The target was a bacterial cytochrome c.

Target sequence: MKNKNYLPSMTAIVLMSFLFMGFKTQAQEKWVAPASADKIINPIKSDANAATNGKKIYKMLCVVCHGAKGKGDGVGGAGLTPKPTNLTSAEFQAQTDGAIFWKIQTGRSPMASYETSIPEKKRWEIINYIRTLK

Starting minibinder: EKVTEEQFDTYMELMQKYFPDADDPEVQLIRNEFIQILAEALPKMSREKYERVIRRLAELMRQGKATPEELRKLIEQ

Backbone model:
């Protein structure tokens, strides 16, 4: 049994497989809040001043990474892995307010936890502003 | 342990007063560095120390001498 010399065809198949595996692996690094976070209700959803107040806080604390328009293109985000989220995307905006609140509270490196440094009402104000980003 | 709304509002007023141009990338990076230092330290401070640190930081900012190293020294005093 001396069957050799299929290396060119097998090498091409292996290379193509590695390319597809690489793409699949990159697509699996999604940040998903626990389902219980969807039950957290924004207590100031209807507050007419919340988004205005949230804009001031966003420009002070979030803009450096997420950018002035929320596109994840802030100068402090350069070289971060994972990149700062694009807050204007349909995928991000489809999240519940509770899921977003949980993410701000909990953080995930390189994004810090804001549980102790930003009061809860202020975190909701930021979220109401984030909802205005398109 | 948690920053109060009053402490947060005071911090926001000072940072807005001394770093008002949020669109300048260099200002954004400097503010981010101060914000990270203060966010880590604020929950651990007494009210009296917080007021002293913020007052001294405001003085250094007016003089153009505020640096992350100077802020860390103020926090450690």
């Amino acid at each position: 049994m001396k069957n050799k010399n299929y290396l060119p065809s097998m090498t091409a198949i292996v290379l193509m497989s590695f390319l597809f595996m690489g793409f699949k692996t990159q697509a699996q690094e999604k940040w998903v809040a626990p389902a219980s976070a969807d039950k957290i209700i924004n207590p100031i959803k209807s507050d007419a001043n919340a988004a205005t107040n949230g804009k001031k806080i966003y420009k002070m604390l979030c803009v450096v990474c997420h950018g002035a328009k929320g596109k994840g293109d802030g100068v402090g985000g350069a070289g971060l892995t994972p990149k700062p989220t694009n807050l204007t995307s349909a995928e991000f905006q489809a999240q519940t307010d509770g899921a977003i609140f949980w993410k701000i509270q909990t953080g995930r490196s390189p994004m810090a936890s804001y549980e102790t440094s930003i009061p809860e009402k202020k975190r909701w104000e930021i979220i109401n502003y984030i909802r205005t980003l398109k | 342990e948690k920053v109060t709304e009053e402490q947060f509002d005071t911090y926001m007023e000072l940072m807005q007063k001394y770093f008002p141009d949020a669109d300048d990338p260099e200002v954004q990076l400097i503010r981010n560095e101060f914000i990270q230092i203060l966010a880590e330290a604020l929950p651990k401070m007494s009210r009296e120390k917080y007021e002293r640190v913020i007052r001294r930081l405001a003085e250094l900012m007016r003089q153009g001498k505020a640096t992350p190293e100077e802020l860390r020294k103020l926090i450690e005093q």

Every structure and binding outcome described here was computed, and none was measured in an experiment.

Trial 1 made two substitutions in the binder, E5D in helix 1 and R31P in helix 2. Predicted affinity after the pair stood about level with that of the starting design, which remained the current lead. The shorter D5 only grazed target P119 and K121, where E5 had packed. Proline gave up the arginine's contact with target M60 and its hydrogen bond to the backbone of target K59. The binder also lost touch with target V75, but new contacts may have compensated, including a hydrogen bond from binder N32 to the backbone of target P110.

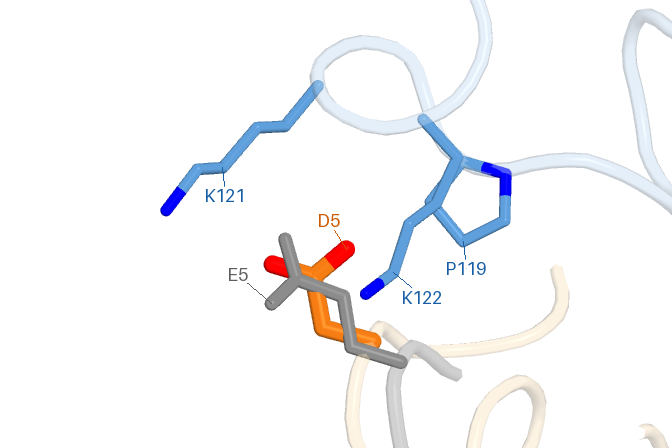
E5D beside target P119, K121 and K122, with the old side chain in gray, the new one in orange and target residues in blue. Each close-up shows one of several predicted models, with close polar atoms joined by dashes; the discussion ignores those that don't recur across predictions.

Trial 2 placed M12E in helix 1, and there was reason to expect much weaker binding. The methionine had rested against target I57 and M60, whereas the glutamate variant could not be placed reliably on the target. A likely cause was the cost of stripping water from a charged group to press it against two hydrophobic side chains.

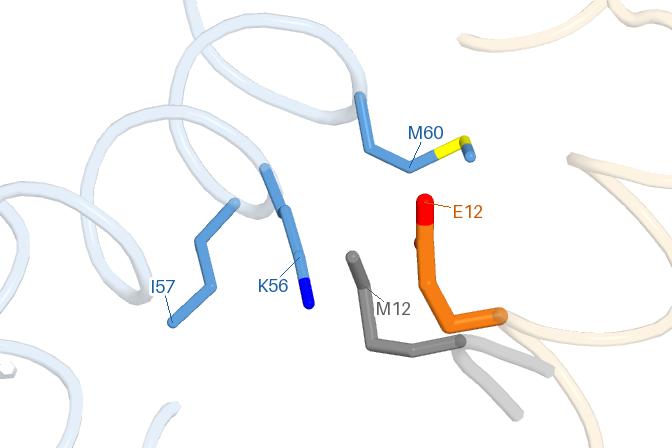
M12E laid onto the earlier design's pose, with target K56, I57 and M60.

Trial 3 introduced A39L in helix 2. This variant was predicted to bind more tightly than the current lead, and replaced it. Alanine had scarcely reached target S117, while leucine packed against it, and binder V3 gained a contact with target P119. The longer side chain probably filled spare room beside this target loop.

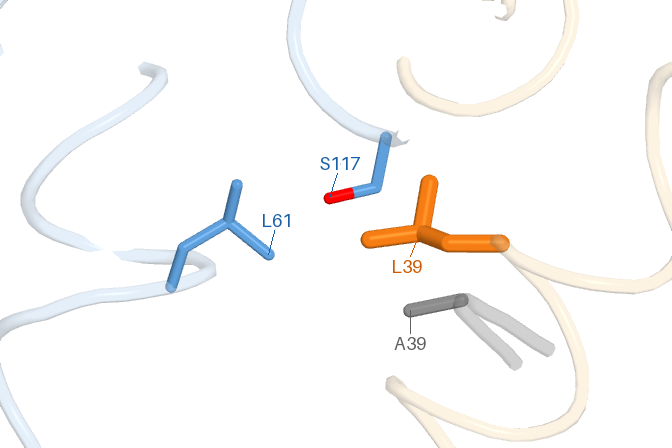
A39L with target L61 and S117.

Trial 4 combined M12W with D23S in a binder loop. The substitutions reduced predicted affinity and were dropped. In the current lead, M12 lay against target K56, I57 and M60, but tryptophan missed I57, and serine lost the aspartate's faint contact with target K59. Binder K2 gained a salt bridge to target E115, while helix 2 lost contacts with target L61 and V64. The bulky indole may have fitted poorly, although neither substitution was tested alone.

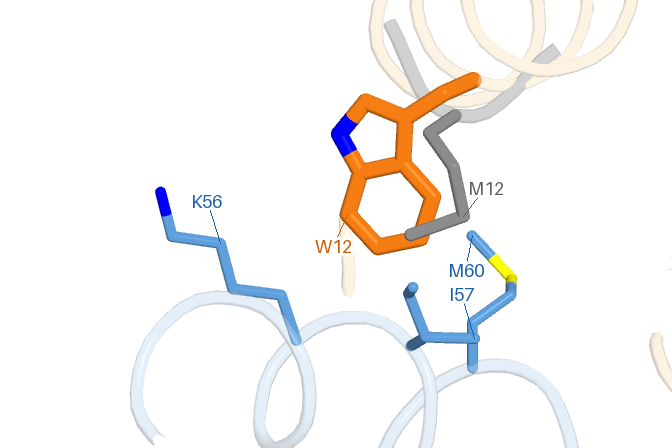
M12W with target K56, I57 and M60.

Trial 5 tested F8Q in helix 1, which was expected to render the binder far less potent at binding. Phenylalanine had nestled among target I57, L61, I118, P119 and K122. Glutamine kept only the last two, the binder shifted, and contacts with target V64 and V75 were lost as well. This single substitution suggested that the aromatic ring anchored the binder in a largely hydrophobic pocket that a polar amide could not satisfy.

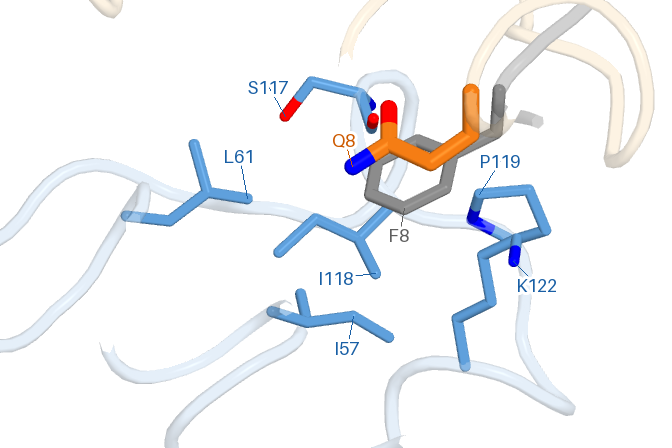
F8Q with target I57, L61, S117, I118, P119 and K122.

Trial 6 paired E5K with F8R. This was likely a major setback, and no dependable bound structure emerged. Binder E5 had lain against target P119 and K121, next to the pocket holding F8. Both replacements brought positive charge toward target K121 and K122, so repulsion may have compounded the loss of the ring.

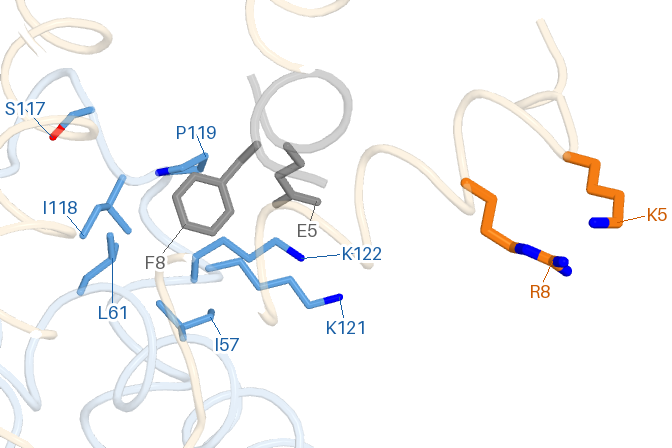
F8R and E5K laid onto the earlier design's pose, with target I57, L61, S117, I118, P119, K121 and K122.

Trial 7 combined K2R in the binder's opening loop, F8N, and Q36M in helix 2. Computed affinity afterward stood far below that of the current lead. Binder K2 had touched target T116, and Q36 had brushed target A112 and Y114, but the variant's placement was too uncertain to assign new contacts. Given trial 5, the small, polar asparagine at position 8 was the main suspect.

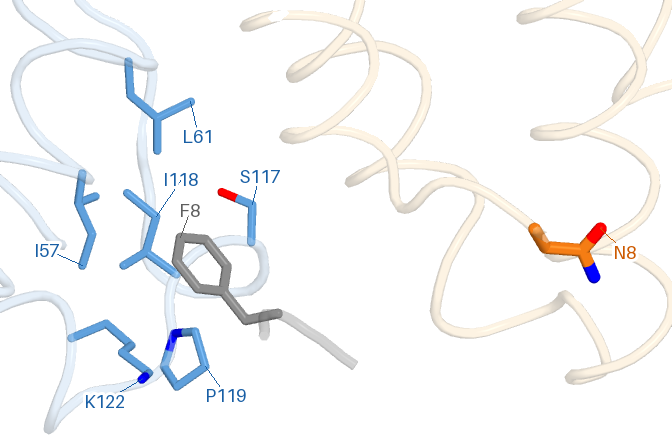
F8N laid onto the earlier design's pose, with target I57, L61, S117, I118, P119 and K122.

Trial 8 made K2P, V3L and F8K together. There was reason to expect far weaker binding, and the complex had no trustworthy arrangement. Binder K2 and V3 had run along a target loop, with V3 forming a backbone hydrogen bond to target T116 and touching S117 and P119. Disturbing that stretch may have mattered, as may replacing the pocket's ring with a charged lysine.

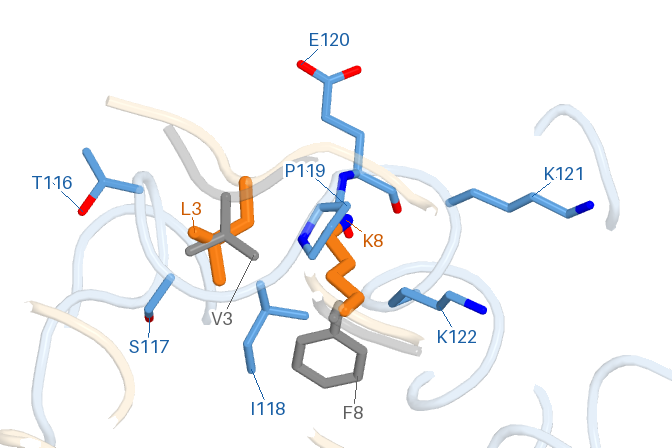
F8K and V3L laid onto the earlier design's pose, with target residues T116 through K122.

Trial 9 introduced E5R, R31W and N32H, and this variant was predicted to bind less tightly than the current lead. R5 still packed against target P119 and K121, but put a positive charge close to that lysine. W31 lost the arginine's contact with target M60, while H32 kept the asparagine's contact with target V64 and added G76. Repulsion and lost packing plausibly outweighed that addition.

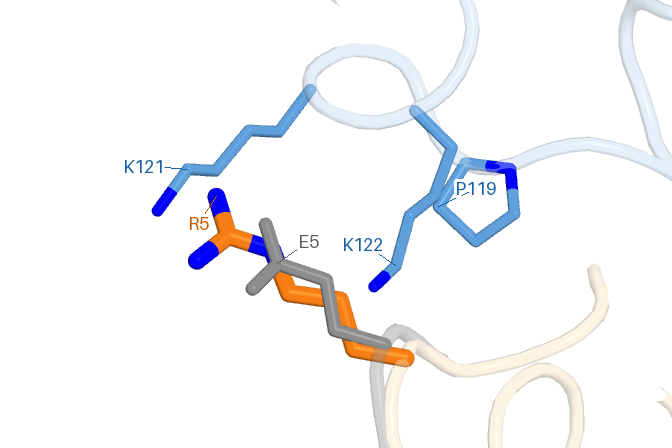
E5R with target P119, K121 and K122.

In trial 10, the lone substitution V3K reduced modelled affinity. Lysine made no lasting contact, giving up valine's backbone hydrogen bond to target T116 and its packing against S117 and P119. Neighboring binder K2 also left target T116. A backbone bond can depend on the side chain: compact, branched valine favors an extended chain and may have held this segment in position to pair with the target.

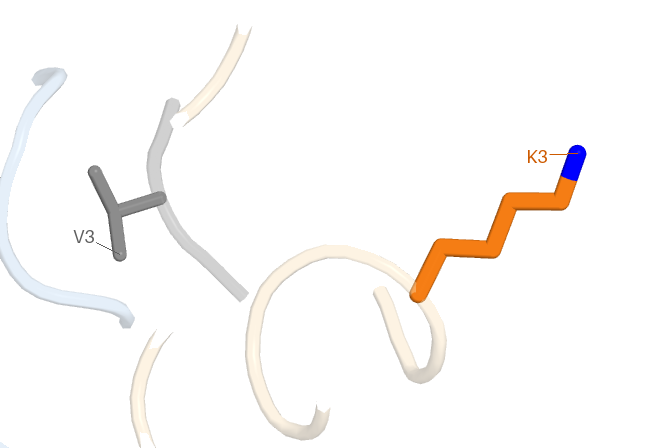
V3K with the old binder laid onto the new pose and no target residue near enough to draw.

Trial 11 joined M12F to L29Y in helix 2. The pair was expected to leave the binder about equally potent at binding, so the current lead stayed. F12 retained all of methionine's partners, target K56, I57 and M60, and Y29 extended leucine's contact with target V75 to G76. Gains elsewhere, including a salt bridge from binder K2 to target E115, came with losses such as binder F8's contact with target L61. Position 12 thus appeared to tolerate a moderately sized hydrophobic ring.

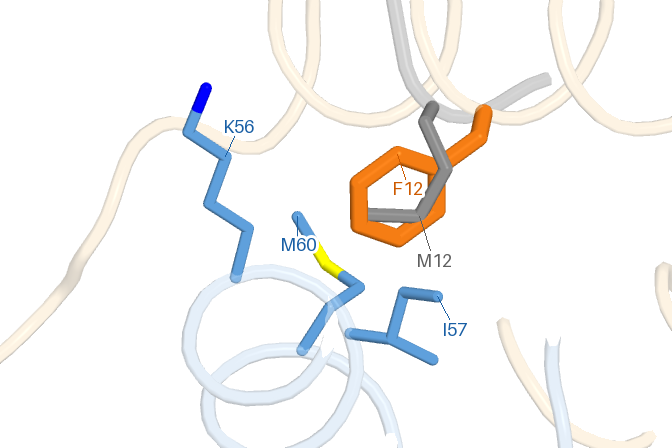
M12F with target K56, I57 and M60.

Trial 12 put Q28L in helix 2. It was likely a wash and was not kept. Glutamine had packed against target V63 and V64, which leucine only skimmed, and binder R31 and I35 lost their respective contacts with target M60 and L61. These losses did not explain the unchanged result, but a hydrophobic residue facing two valines evidently brought no automatic benefit.

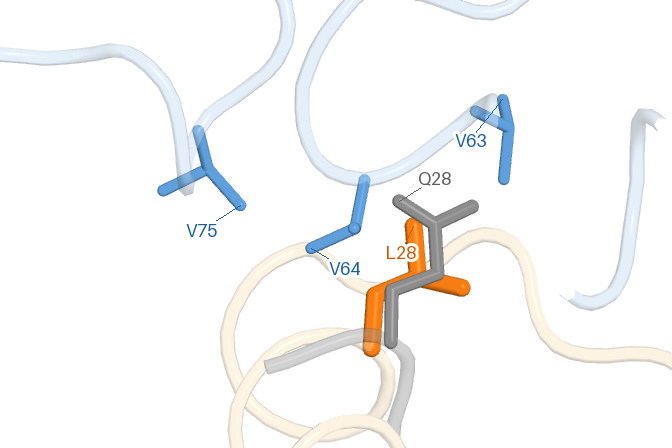
Q28L with target V63, V64 and V75.

Trial 13 combined T4I in the opening loop with E5D and F8M. Predicted affinity after these stood far below that of the current lead. I4 lost threonine's slight contact with target P119, and D5 traded contact with target K121 for a salt bridge to K122. Of the ring's former partners, M8 reached only target I118, and the binder moved. Hydrophobic character alone may not have sufficed, since flexible methionine lacks phenylalanine's broad, rigid face.

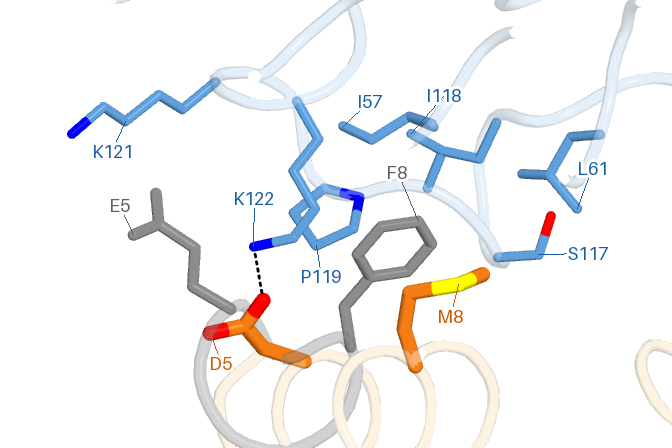
F8M and E5D with target I57, L61, S117, I118, P119, K121 and K122.

Trial 14 made D9E in helix 1 along with R31Y and L39A, and there was reason to expect much weaker binding. E9 preserved the aspartate's salt bridge to target K122 and also packed against it. However, Y31 lost the contact with target M60, and A39 the one with target S117. Undoing the substitution from trial 3 probably contributed, though its share could not be separated.

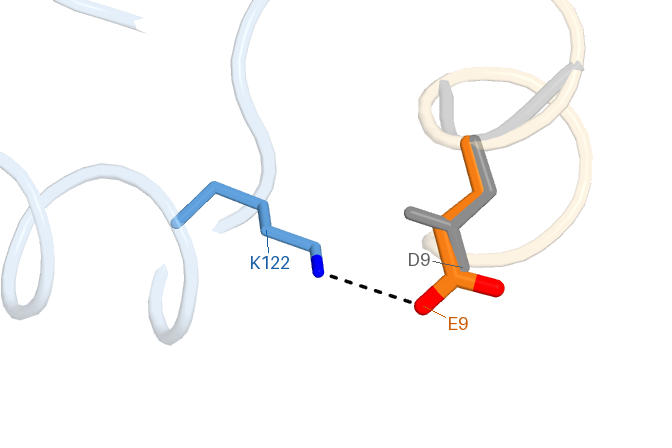
D9E with target K122.

Trial 15 introduced R31L and F34N, both in helix 2. This variant was computed to bind more tightly and became the current lead. L31 only brushed target M60, where arginine had packed, and position 34 had no persistent target contact before or after. The contacts did not account for the gain. Removing a positive charge near target K59 might have helped, but the other variants lacking R31 had not improved.

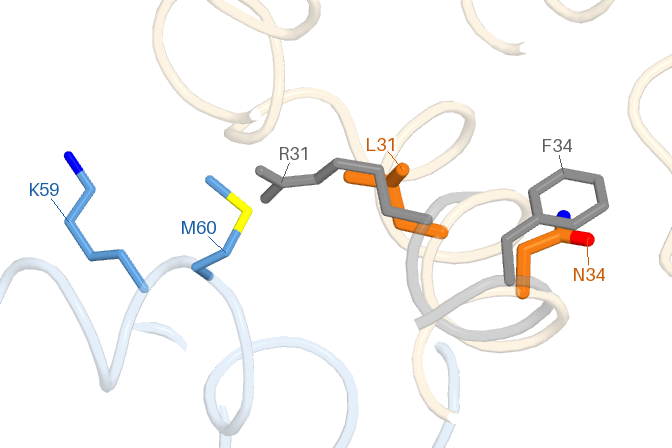
R31L and F34N with target K59 and M60.

Trial 16 added Y11F and Q16E in helix 1 and N32Q in helix 2. The substitutions enhanced predicted affinity and were carried forward. F11 lay against target L61 as tyrosine had, and E16, like glutamine, only grazed target K56 and M60. Q32 kept the contact with target V64 and reached G76, hydrogen bonding to its backbone. Elsewhere, binder A22 met target M60, while binder Q36 lost a hydrogen bond to target Y114. The extra reach of Q32 offered a plausible explanation, though no variant isolated it.

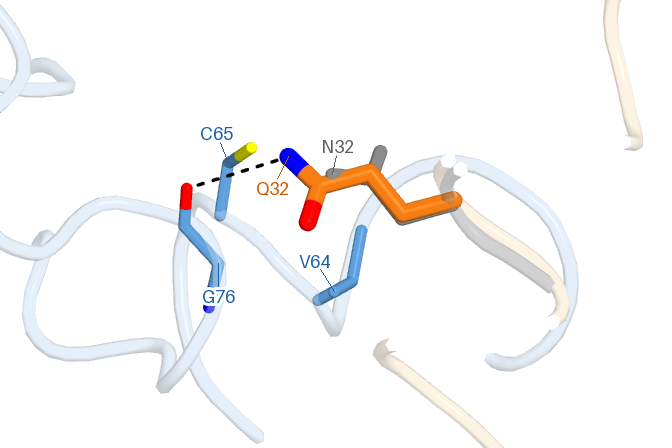
N32Q with target V64, C65 and G76.

The best design overall came from trial 16 and carried Y11F, Q16E, R31L, N32Q, F34N and A39L. It was predicted to bind far better than the starting design, with a confidently modelled interface.

Final sequence: EKVTEEQFDTFMELMEKYFPDADDPEVQLILQENIQILLEALPKMSREKYERVIRRLAELMRQGKATPEELRKLIEQ

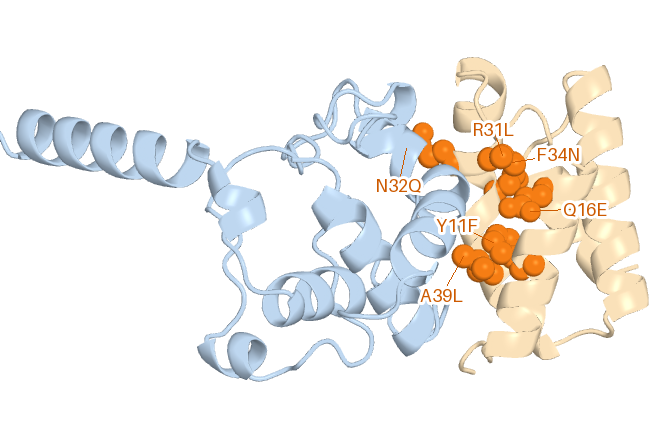
The whole final complex, with the target in pale blue, the binder in pale orange and side chains that differ from the start as orange spheres.

Above all, the predictions favored phenylalanine at binder position 8, seated among target I57, L61, I118, P119 and K122. They also favored valine at position 3, pairing with the backbone of target T116, and methionine or phenylalanine at position 12, against target I57 and M60. Leucine at position 39, touching target L61 and S117 in the final model, was preferred to alanine.

Around that core, the best design kept acidic residues at binder positions 5 and 9, near target K121 and K122, and had a glutamine at position 32 long enough to reach the backbone of target G76. The support for Q32 was shared with F11 and E16, just as L31 and N34 were favored only as a pair. The predictions argued against replacing F8, against glutamate at position 12 and against lysine at position 3. More tentatively, because these came with other substitutions, they disfavored positive charge at position 5, tryptophan at position 12 and large aromatic side chains at position 31.